# Mutating a nanobody against a plasmid stabilization system protein

The target is a plasmid stabilization system protein from Actinomycetota.

Target sequence: MSRVELARRARKEIIDLDWPLSDAVVEALGLLKREPEAGRLLRGRLRGLWSLRVGTYRIIYQLDNDERVVRVLAVRHRSIASTTDPR

Starting nanobody, numbered sequentially along the chain: EVQLVESGGGLVQPGGSLTLSCAASGFTFSRYTMAWYRQAPGKKRELVAYIFPSGRASYMDSVKGRFTISRDNAKNSVYLQMNSLRAEDTAVYYCAKTPYPGDIDIGGIPPYWGQGTLVTVSS

This is the structural model for those sequences.
């Protein structure tokens, strides 16, 4: 089971979510502890990052298998998920 | 073909209870988040509760403590236990399936709906 760490931006984005997305994102973070590769490995400009779909939002994260850590970088609406590199 | 069949609606007095059921077929039930929505006359359809494949449930504020959503993956069924019913709970209730396996949220892409079952709470 991996540890989930939230970047400052991601934490704020999660706190600002309203129900029903708020509970869905919390459930998705729990899934990432058990299944760090549940998302999709991204290509192109965001190569090396992962994306997990939660409705209209995306959880953008890095995966450090050596440390068994999932680093959540952003929780973004799908319309802007790939527009900037959150690293 | 995805099919969702709701049942268990009826007429009940305020403070009463009902259990709604939803029989699902045409998909791998255990992989999907399932939900109950409701639509009162003249109102928009609204999400009431949903339940993840894990069994963890989530509720709108006005029904917390009164309603319990549950699932039985062996029977491909979703339930909504409704207690302490109020007049504002009067609506057609719809069972819903999220559109993708592993999708935790049902926003953005419309879910698949059943035909609905009517709940009337008469004062």
């Amino acid at each position: 089971m991996s540890r989930v760490e939230l970047a400052r931006r991601a934490r704020k984005e999660i706190i600002d979510l309203d129900w029903p997305l708020s509970d869905a994102v919390v459930e998705a973070l729990g899934l990432l502890k058990r299944e760090p590769e549940a998302g999709r490995l991204l290509r192109g400009r965001l190569r090396g990052l992962w994306s997990l779909r939660v409705g209209t939002y995306r959880i953008i994260y890095q995966l450090d298998n050596d440390e068994r850590v999932v680093r959540v970088l952003a929780v973004r609406h799908r319309s802007i998920a790939s527009t900037t590199d959150p690293r | 073909e995805v099919q969702l069949v709701e049942s268990g609606g009826g007429l009940v007095q305020p403070g009463g209870s009902l259990t709604l059921s939803c029989a699902a077929s045409g998909f791998t039930f255990s992989r999907y988040t399932m939900a109950w929505y409701r639509q009162a006359p003249g109102k928009k359809r609204e999400l009431v509760a949903y339940i993840f494949p894990s069994g963890r449930a989530s509720y709108m504020d006005s029904v917390k403590g009164r309603f319990t959503i549950s699932r039985d993956n062996a029977k491909n069924s979703v339930y909504l236990q409704m207690n302490s019913l109020r007049a504002e709970d009067t609506a057609v209730y719809y069972c819903a399936k999220t559109p993708y396996p592993g999708d935790i949220d049902i926003g953005g892409i419309p879910p698949y709906w059943g035909q609905g079952t009517l709940v009337t709470v008469s004062s």

All structures and binding effects described here are computed predictions, not laboratory measurements.

## Design 1: D105I

The D105I variant is predicted to associate with the target about as readily as its parent, the starting nanobody. In the binder's CDR3 loop, D105 rests against target G55, whereas isoleucine only grazes target P20. Binder I104 gains contact with target V54, but the changes appear to cancel, and the parent stays.

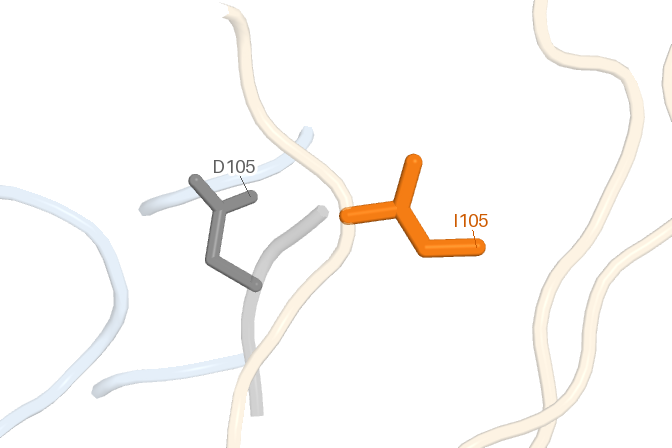
D105I, with the old side chain gray and the new one orange; target residues, blue in close-ups, are too distant to appear here. Dashes in these pictures mark polar contacts in a single prediction; the discussion ignores those that don't recur across predictions.

## Design 2: F52R, S54T and G102F

Given F52R, S54T and G102F, predicted binding drops sharply. In CDR2, F52 lies against target helix residues A24 and E27, and S54 hydrogen-bonds to that glutamate. G102 in CDR3 has no steady contact. The variant cannot be placed reliably on the target; losing the phenyl ring is one possible cause.

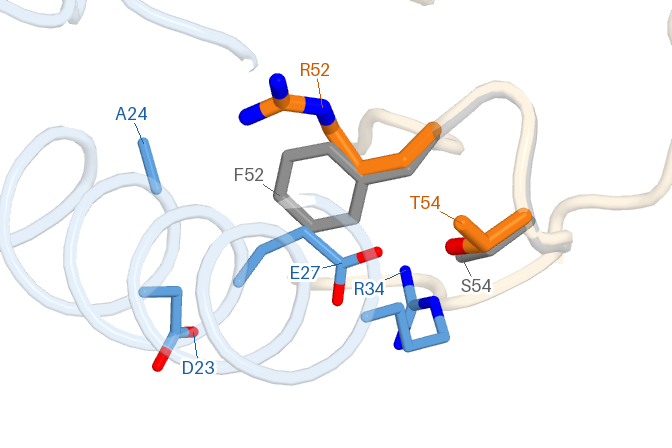
F52R and S54T overlaid on the parent's pose, near target D23, A24, E27 and R34.

## Design 3: S54E

Our calculations indicate that S54E disfavors complex formation. The binder loses the hydroxyl that bonds to target E27, and no dependable pose emerges. A negative carboxylate in its place probably repels that glutamate.

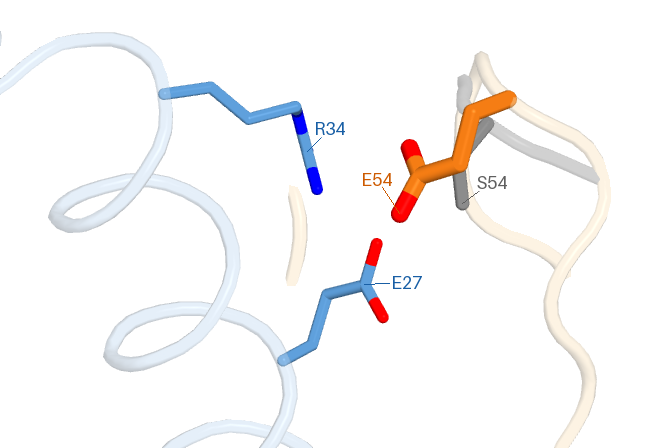
S54E overlaid on the parent's pose, beside target E27 and R34.

## Design 4: Y59N

Should Y59N be adopted, the target is expected to be held far more weakly. This CDR2 tyrosine hydrogen-bonds to target W19 through its backbone, which asparagine could also do. The contacts therefore do not explain why the variant lacks a convincing pose.

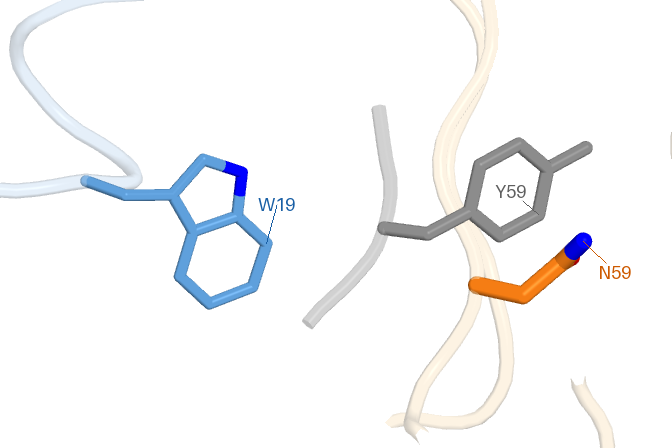
Y59N beside target W19.

## Design 5: F52Y, R56K and G107Y

The variant carrying F52Y, R56K and G107Y is predicted to associate less readily than the parent. In CDR2, R56 forms salt bridges with target D23 and E27 and hydrogen-bonds to the D23 backbone. Lysine keeps the charge but may not span that network. Tyrosine adds a hydroxyl to the ring at binder position 52, and G107Y adds bulk at a CDR3 site without steady contact. The new pose is uncertain, and the effects cannot be separated.

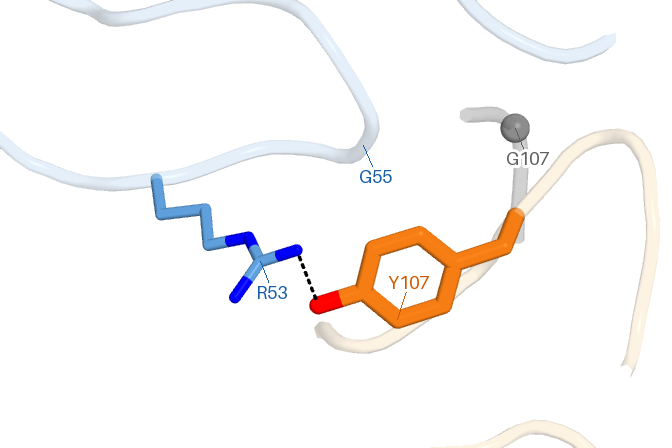
G107Y with target R53 and G55.

## Design 6: S54Y, R56Y and S58T

With S54Y, R56Y and S58T, modelled binding falls steeply. These CDR2 positions meet the acidic face of the target helix: S54 bonds to target E27, S58 to target W19 and D23, and R56 bridges both acids. No reliable complex results, plausibly because the mutations remove a positive charge and crowd closely fitted hydrogen bonds.

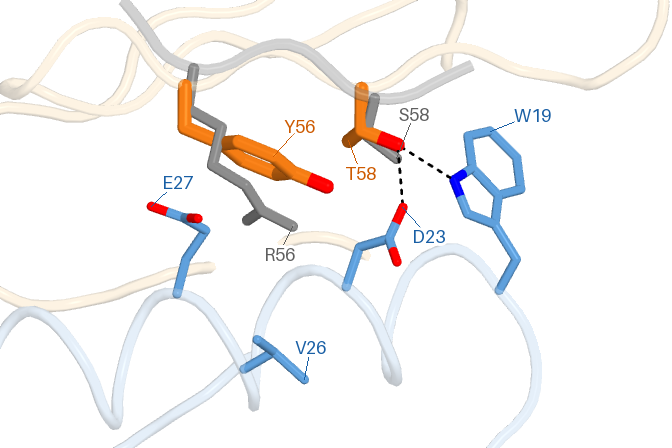
R56Y and S58T with target W19, D23, V26 and E27.

## Design 7: G108R

Our calculations indicate that G108R is roughly neutral toward complex formation. This CDR3 glycine only brushes target T56, while arginine brings a positive charge close to target R53. The like charges carry no evident net cost, perhaps because the site is peripheral. The parent is kept.

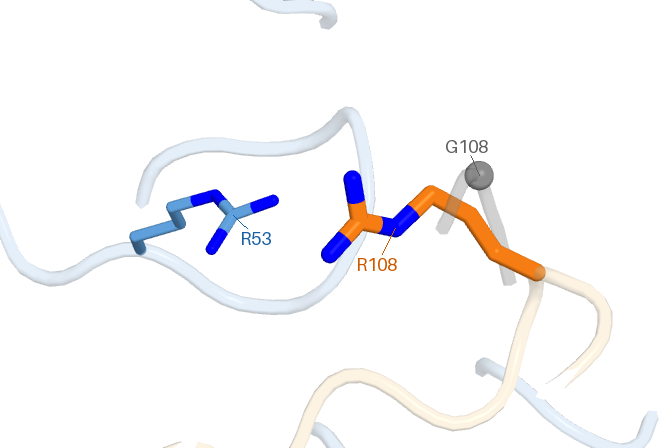
G108R near target R53.

## Design 8: F52H

Should F52H be adopted, the predicted hold on the target becomes much weaker. Histidine is still aromatic, but smaller and more polar than the phenylalanine covering target A24 and E27. The variant has no well-defined pose, and this single mutation suggests that a ring alone is insufficient without the hydrophobic surface.

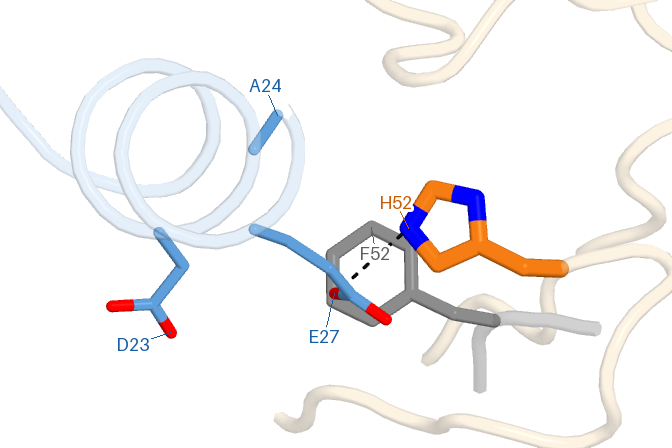
F52H with target D23, A24 and E27.

## Design 9: Y50F, R56E and P101K

The Y50F, R56E and P101K variant is expected to associate far less readily than the parent. In CDR2, Y50 sits against target W19 and P20 and hydrogen-bonds to the target backbone at P20 and A24. Phenylalanine lacks the hydroxyl for those bonds, and R56E reverses the charge facing target D23 and E27. P101 in CDR3 has no stable contact. Either CDR2 mutation could explain why no clear binding mode emerges.

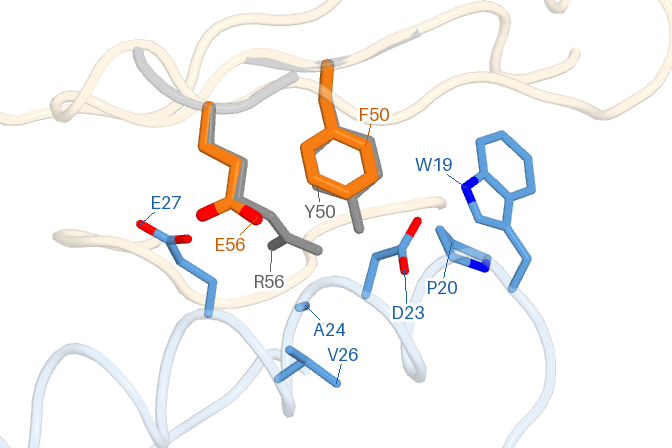
Y50F and R56E overlaid on the parent's pose, with target W19, P20, D23, A24, V26 and E27.

## Design 10: S58F

Given S58F, computed binding drops sharply. The binder's small serine fits against target D23 and hydrogen-bonds to both it and W19. A phenyl ring cannot replace those bonds and probably lacks room, though the variant's placement is too uncertain to confirm this.

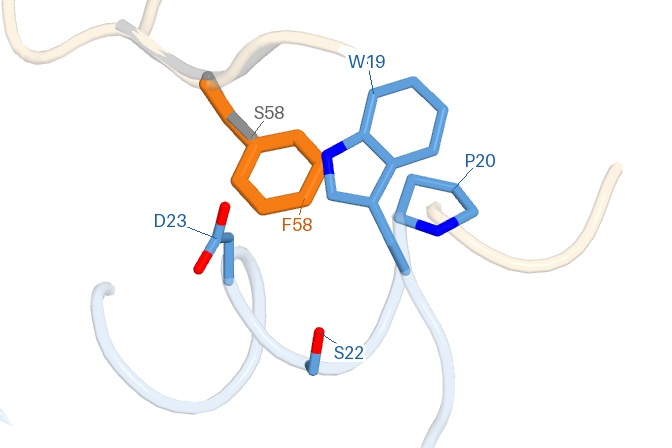
S58F overlaid on the parent's pose, among target W19, P20, S22 and D23.

## Design 11: R31L, F52R and I104V

Our calculations indicate that R31L, F52R and I104V together strongly disfavor complex formation. R31 in CDR1 has no steady partner, but binder F52 and I104 both cover target A24 and E27, with I104 also reaching target A28. No trustworthy pose results. Swapping the ring for a charged chain while shortening the isoleucine may break up this shared nonpolar patch.

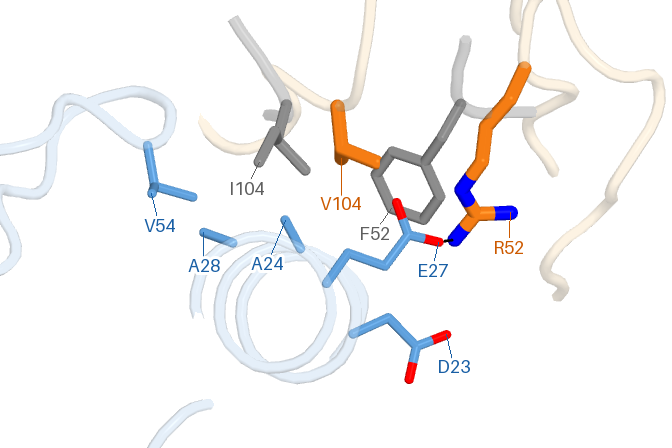
I104V and F52R with target D23, A24, E27, A28 and V54.

## Design 12: F52K, Y100L and I109L

Should F52K, Y100L and I109L be adopted, the target is predicted to be held much more loosely. Two binder rings disappear: F52 from the target helix, and Y100, in CDR3, from beside target R53. Binder I109 has no consistent contact. The variant's pose is unresolved, so blame cannot be assigned, although the result fits the other losses at position 52.

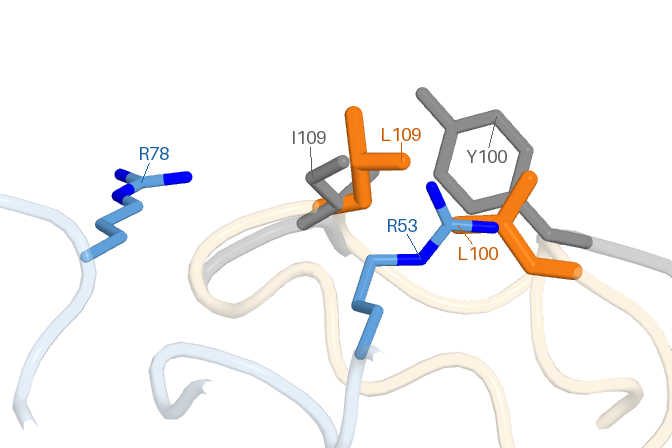
I109L and Y100L overlaid on the parent's pose, with target R53 and R78.

## Design 13: D105Y

The D105Y variant is predicted to associate more readily than the parent. Where aspartate touches only target G55, tyrosine reaches target P20, L21, A24, V54 and G55, spanning the helix, a strand and the adjoining loop. Its broad ring seems to suit this mostly nonpolar surface, which the shorter isoleucine of design 1 hardly reaches. Binder Y100 loses its contact with target R53, apparently an affordable cost. This design becomes the parent.

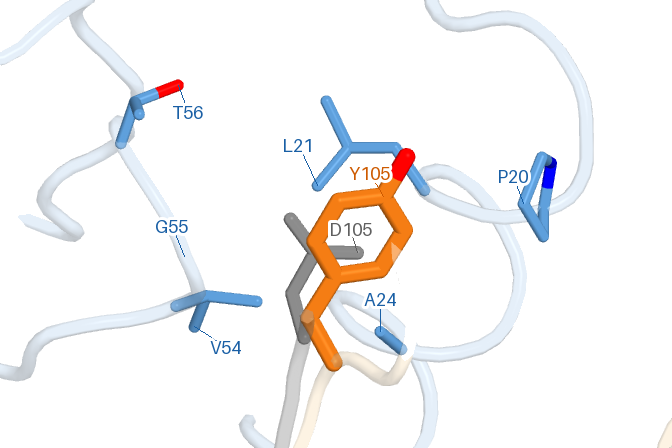
D105Y with target P20, L21, A24, V54, G55 and T56.

## Design 14: S54R, Y59V and Y105M

With S54R, Y59V and Y105M, predicted binding falls far below that of the new parent. Long arginine replaces the serine bonded to target E27, branched valine enters where the backbone bonds to target W19, and flexible methionine replaces the ring just added. Any of these could contribute, and there is no credible pose to distinguish them.

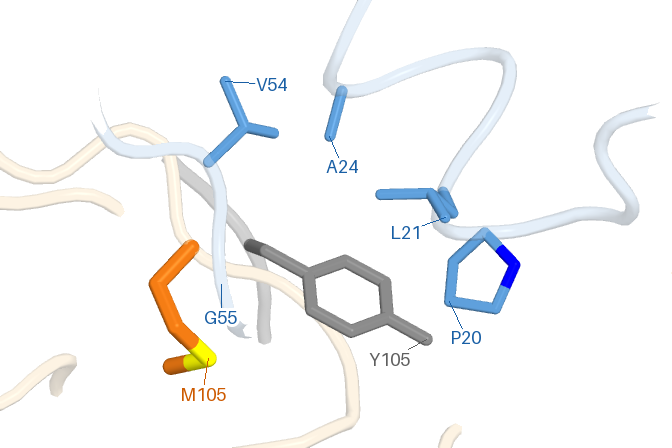
Y105M with target P20, L21, A24, V54 and G55.

## Design 15: F52N

Our calculations indicate that F52N strongly disfavors complex formation. A short polar amide replaces the ring lying on target A24 and E27, leaving the binder without a definite position. As with histidine, lost hydrophobic packing is the likely reason.

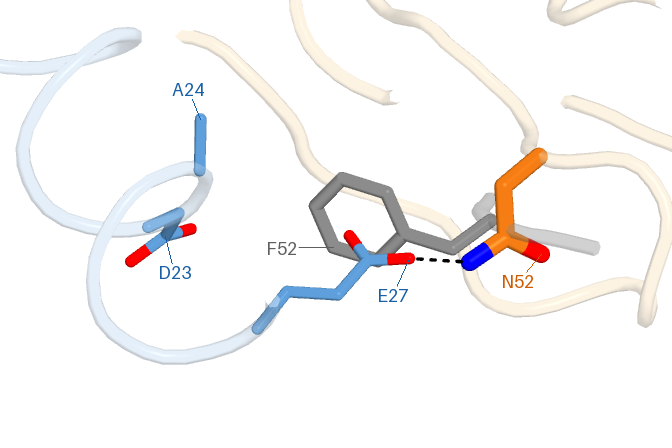
F52N with target D23, A24 and E27.

## Design 16: R31S, F52Y and P53A

Should R31S, F52Y and P53A be adopted, the target is expected to be held more weakly. Binder positions 31 and 53 make no steady contact before or after. Y52 still touches target E27 but loses target A24, and binder Y50 loses its hydrogen bond to the A24 backbone. The added hydroxyl may disturb the fit, though removing proline could also reshape CDR2.

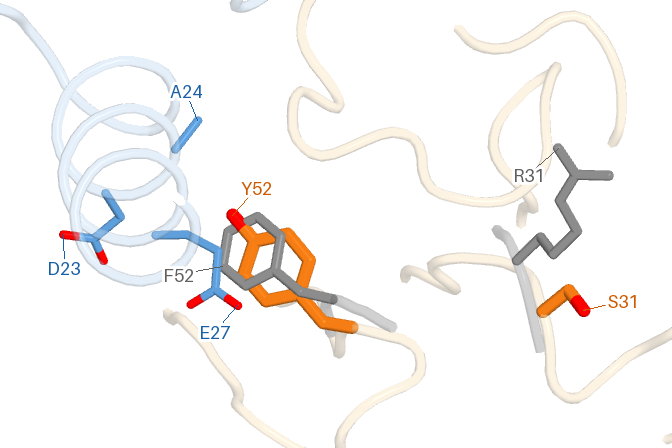
F52Y and R31S, with target D23, A24 and E27.

## Design 17: S54T, Y100S and I104L

The variant with S54T, Y100S and I104L is predicted to associate more readily than the parent. T54 keeps the hydrogen bond to target E27 and, with its extra methyl group, also presses against that residue. L104 retains target E27 and A28 but gives up A24. Binder position 100 has no steady contact in either design. Nearby, binder R56 trades its packing against target E27 for a renewed salt bridge with target D23.

Threonine's added packing may help, but no mutation is isolated here, and S54T also appears in the much poorer design 2. All three mutations are carried forward into the new parent.

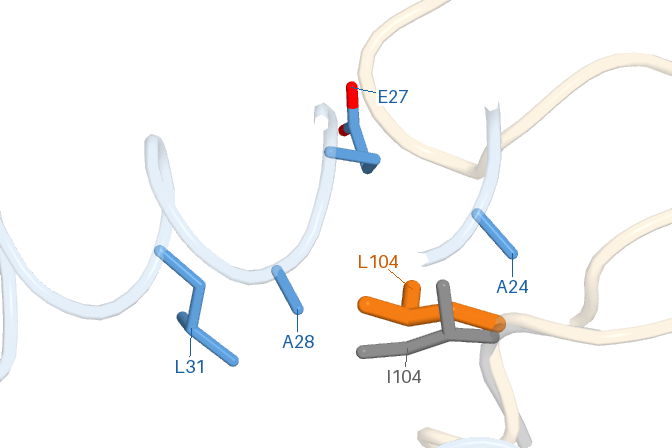
I104L with target A24, E27, A28 and L31.

## Design 18: S58Y

Given S58Y, modelled binding drops steeply. Tyrosine has a hydroxyl, but carries it much farther out than the serine that bonds to target W19 and D23. As with S58F, no reliable pose emerges, suggesting that this site cannot accommodate a ring.

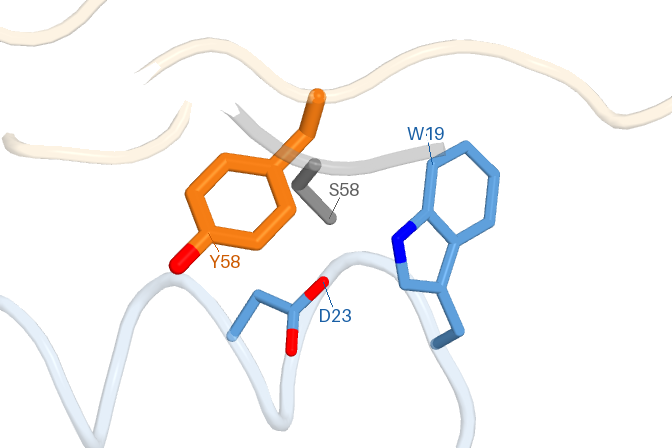
S58Y with target W19 and D23.

## The final design

Design 17 ranks best, with predicted binding far better than that of the starting nanobody. It carries S54T, Y100S, I104L and D105Y, and its interface is modelled with confidence.

Final sequence: EVQLVESGGGLVQPGGSLTLSCAASGFTFSRYTMAWYRQAPGKKRELVAYIFPTGRASYMDSVKGRFTISRDNAKNSVYLQMNSLRAEDTAVYYCAKTPSPGDLYIGGIPPYWGQGTLVTVSS

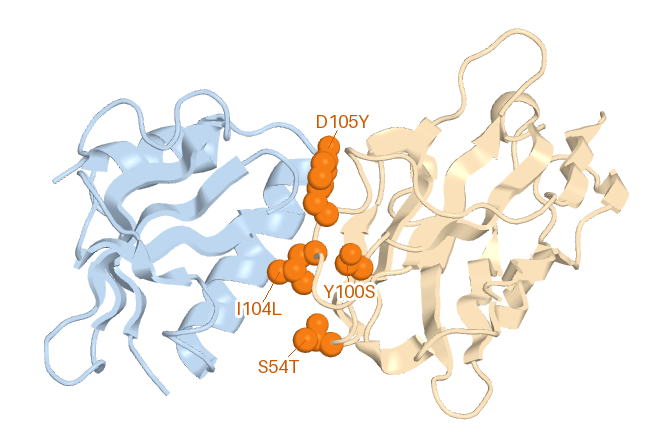
The final complex, with the target pale blue, the binder pale orange and the side chains that differ from the start as orange spheres.

## What this target wants from a binder

The predictions favor a CDR2 that complements the acidic face of the target helix. This means arginine at 56 to bridge target D23 and E27, serine at 58 to bond to target W19 and D23, and a small hydroxyl residue at 54 for target E27. Phenylalanine is preferred at 52, where every design with a replacement ranks lower.

They also favor covering the neighboring nonpolar surface. Binder Y50 and framework L47 lie against target W19 and P20, while framework M60 and the backbone of binder Y59 also meet that tryptophan. In CDR3, tyrosine at 105 spans helix and strand and gives the only gain traced to a single mutation. An aliphatic residue at 104 covers target E27 and A28, and D103 pairs with target R53, although that aspartate is never varied.

The predictions argue against negative charge at binder position 54, aromatic rings at 58, polar replacements at 52 and asparagine at 59. Replacing binder R56 or removing the hydroxyl of Y50 also looks unfavorable, though that evidence comes only from combined mutations.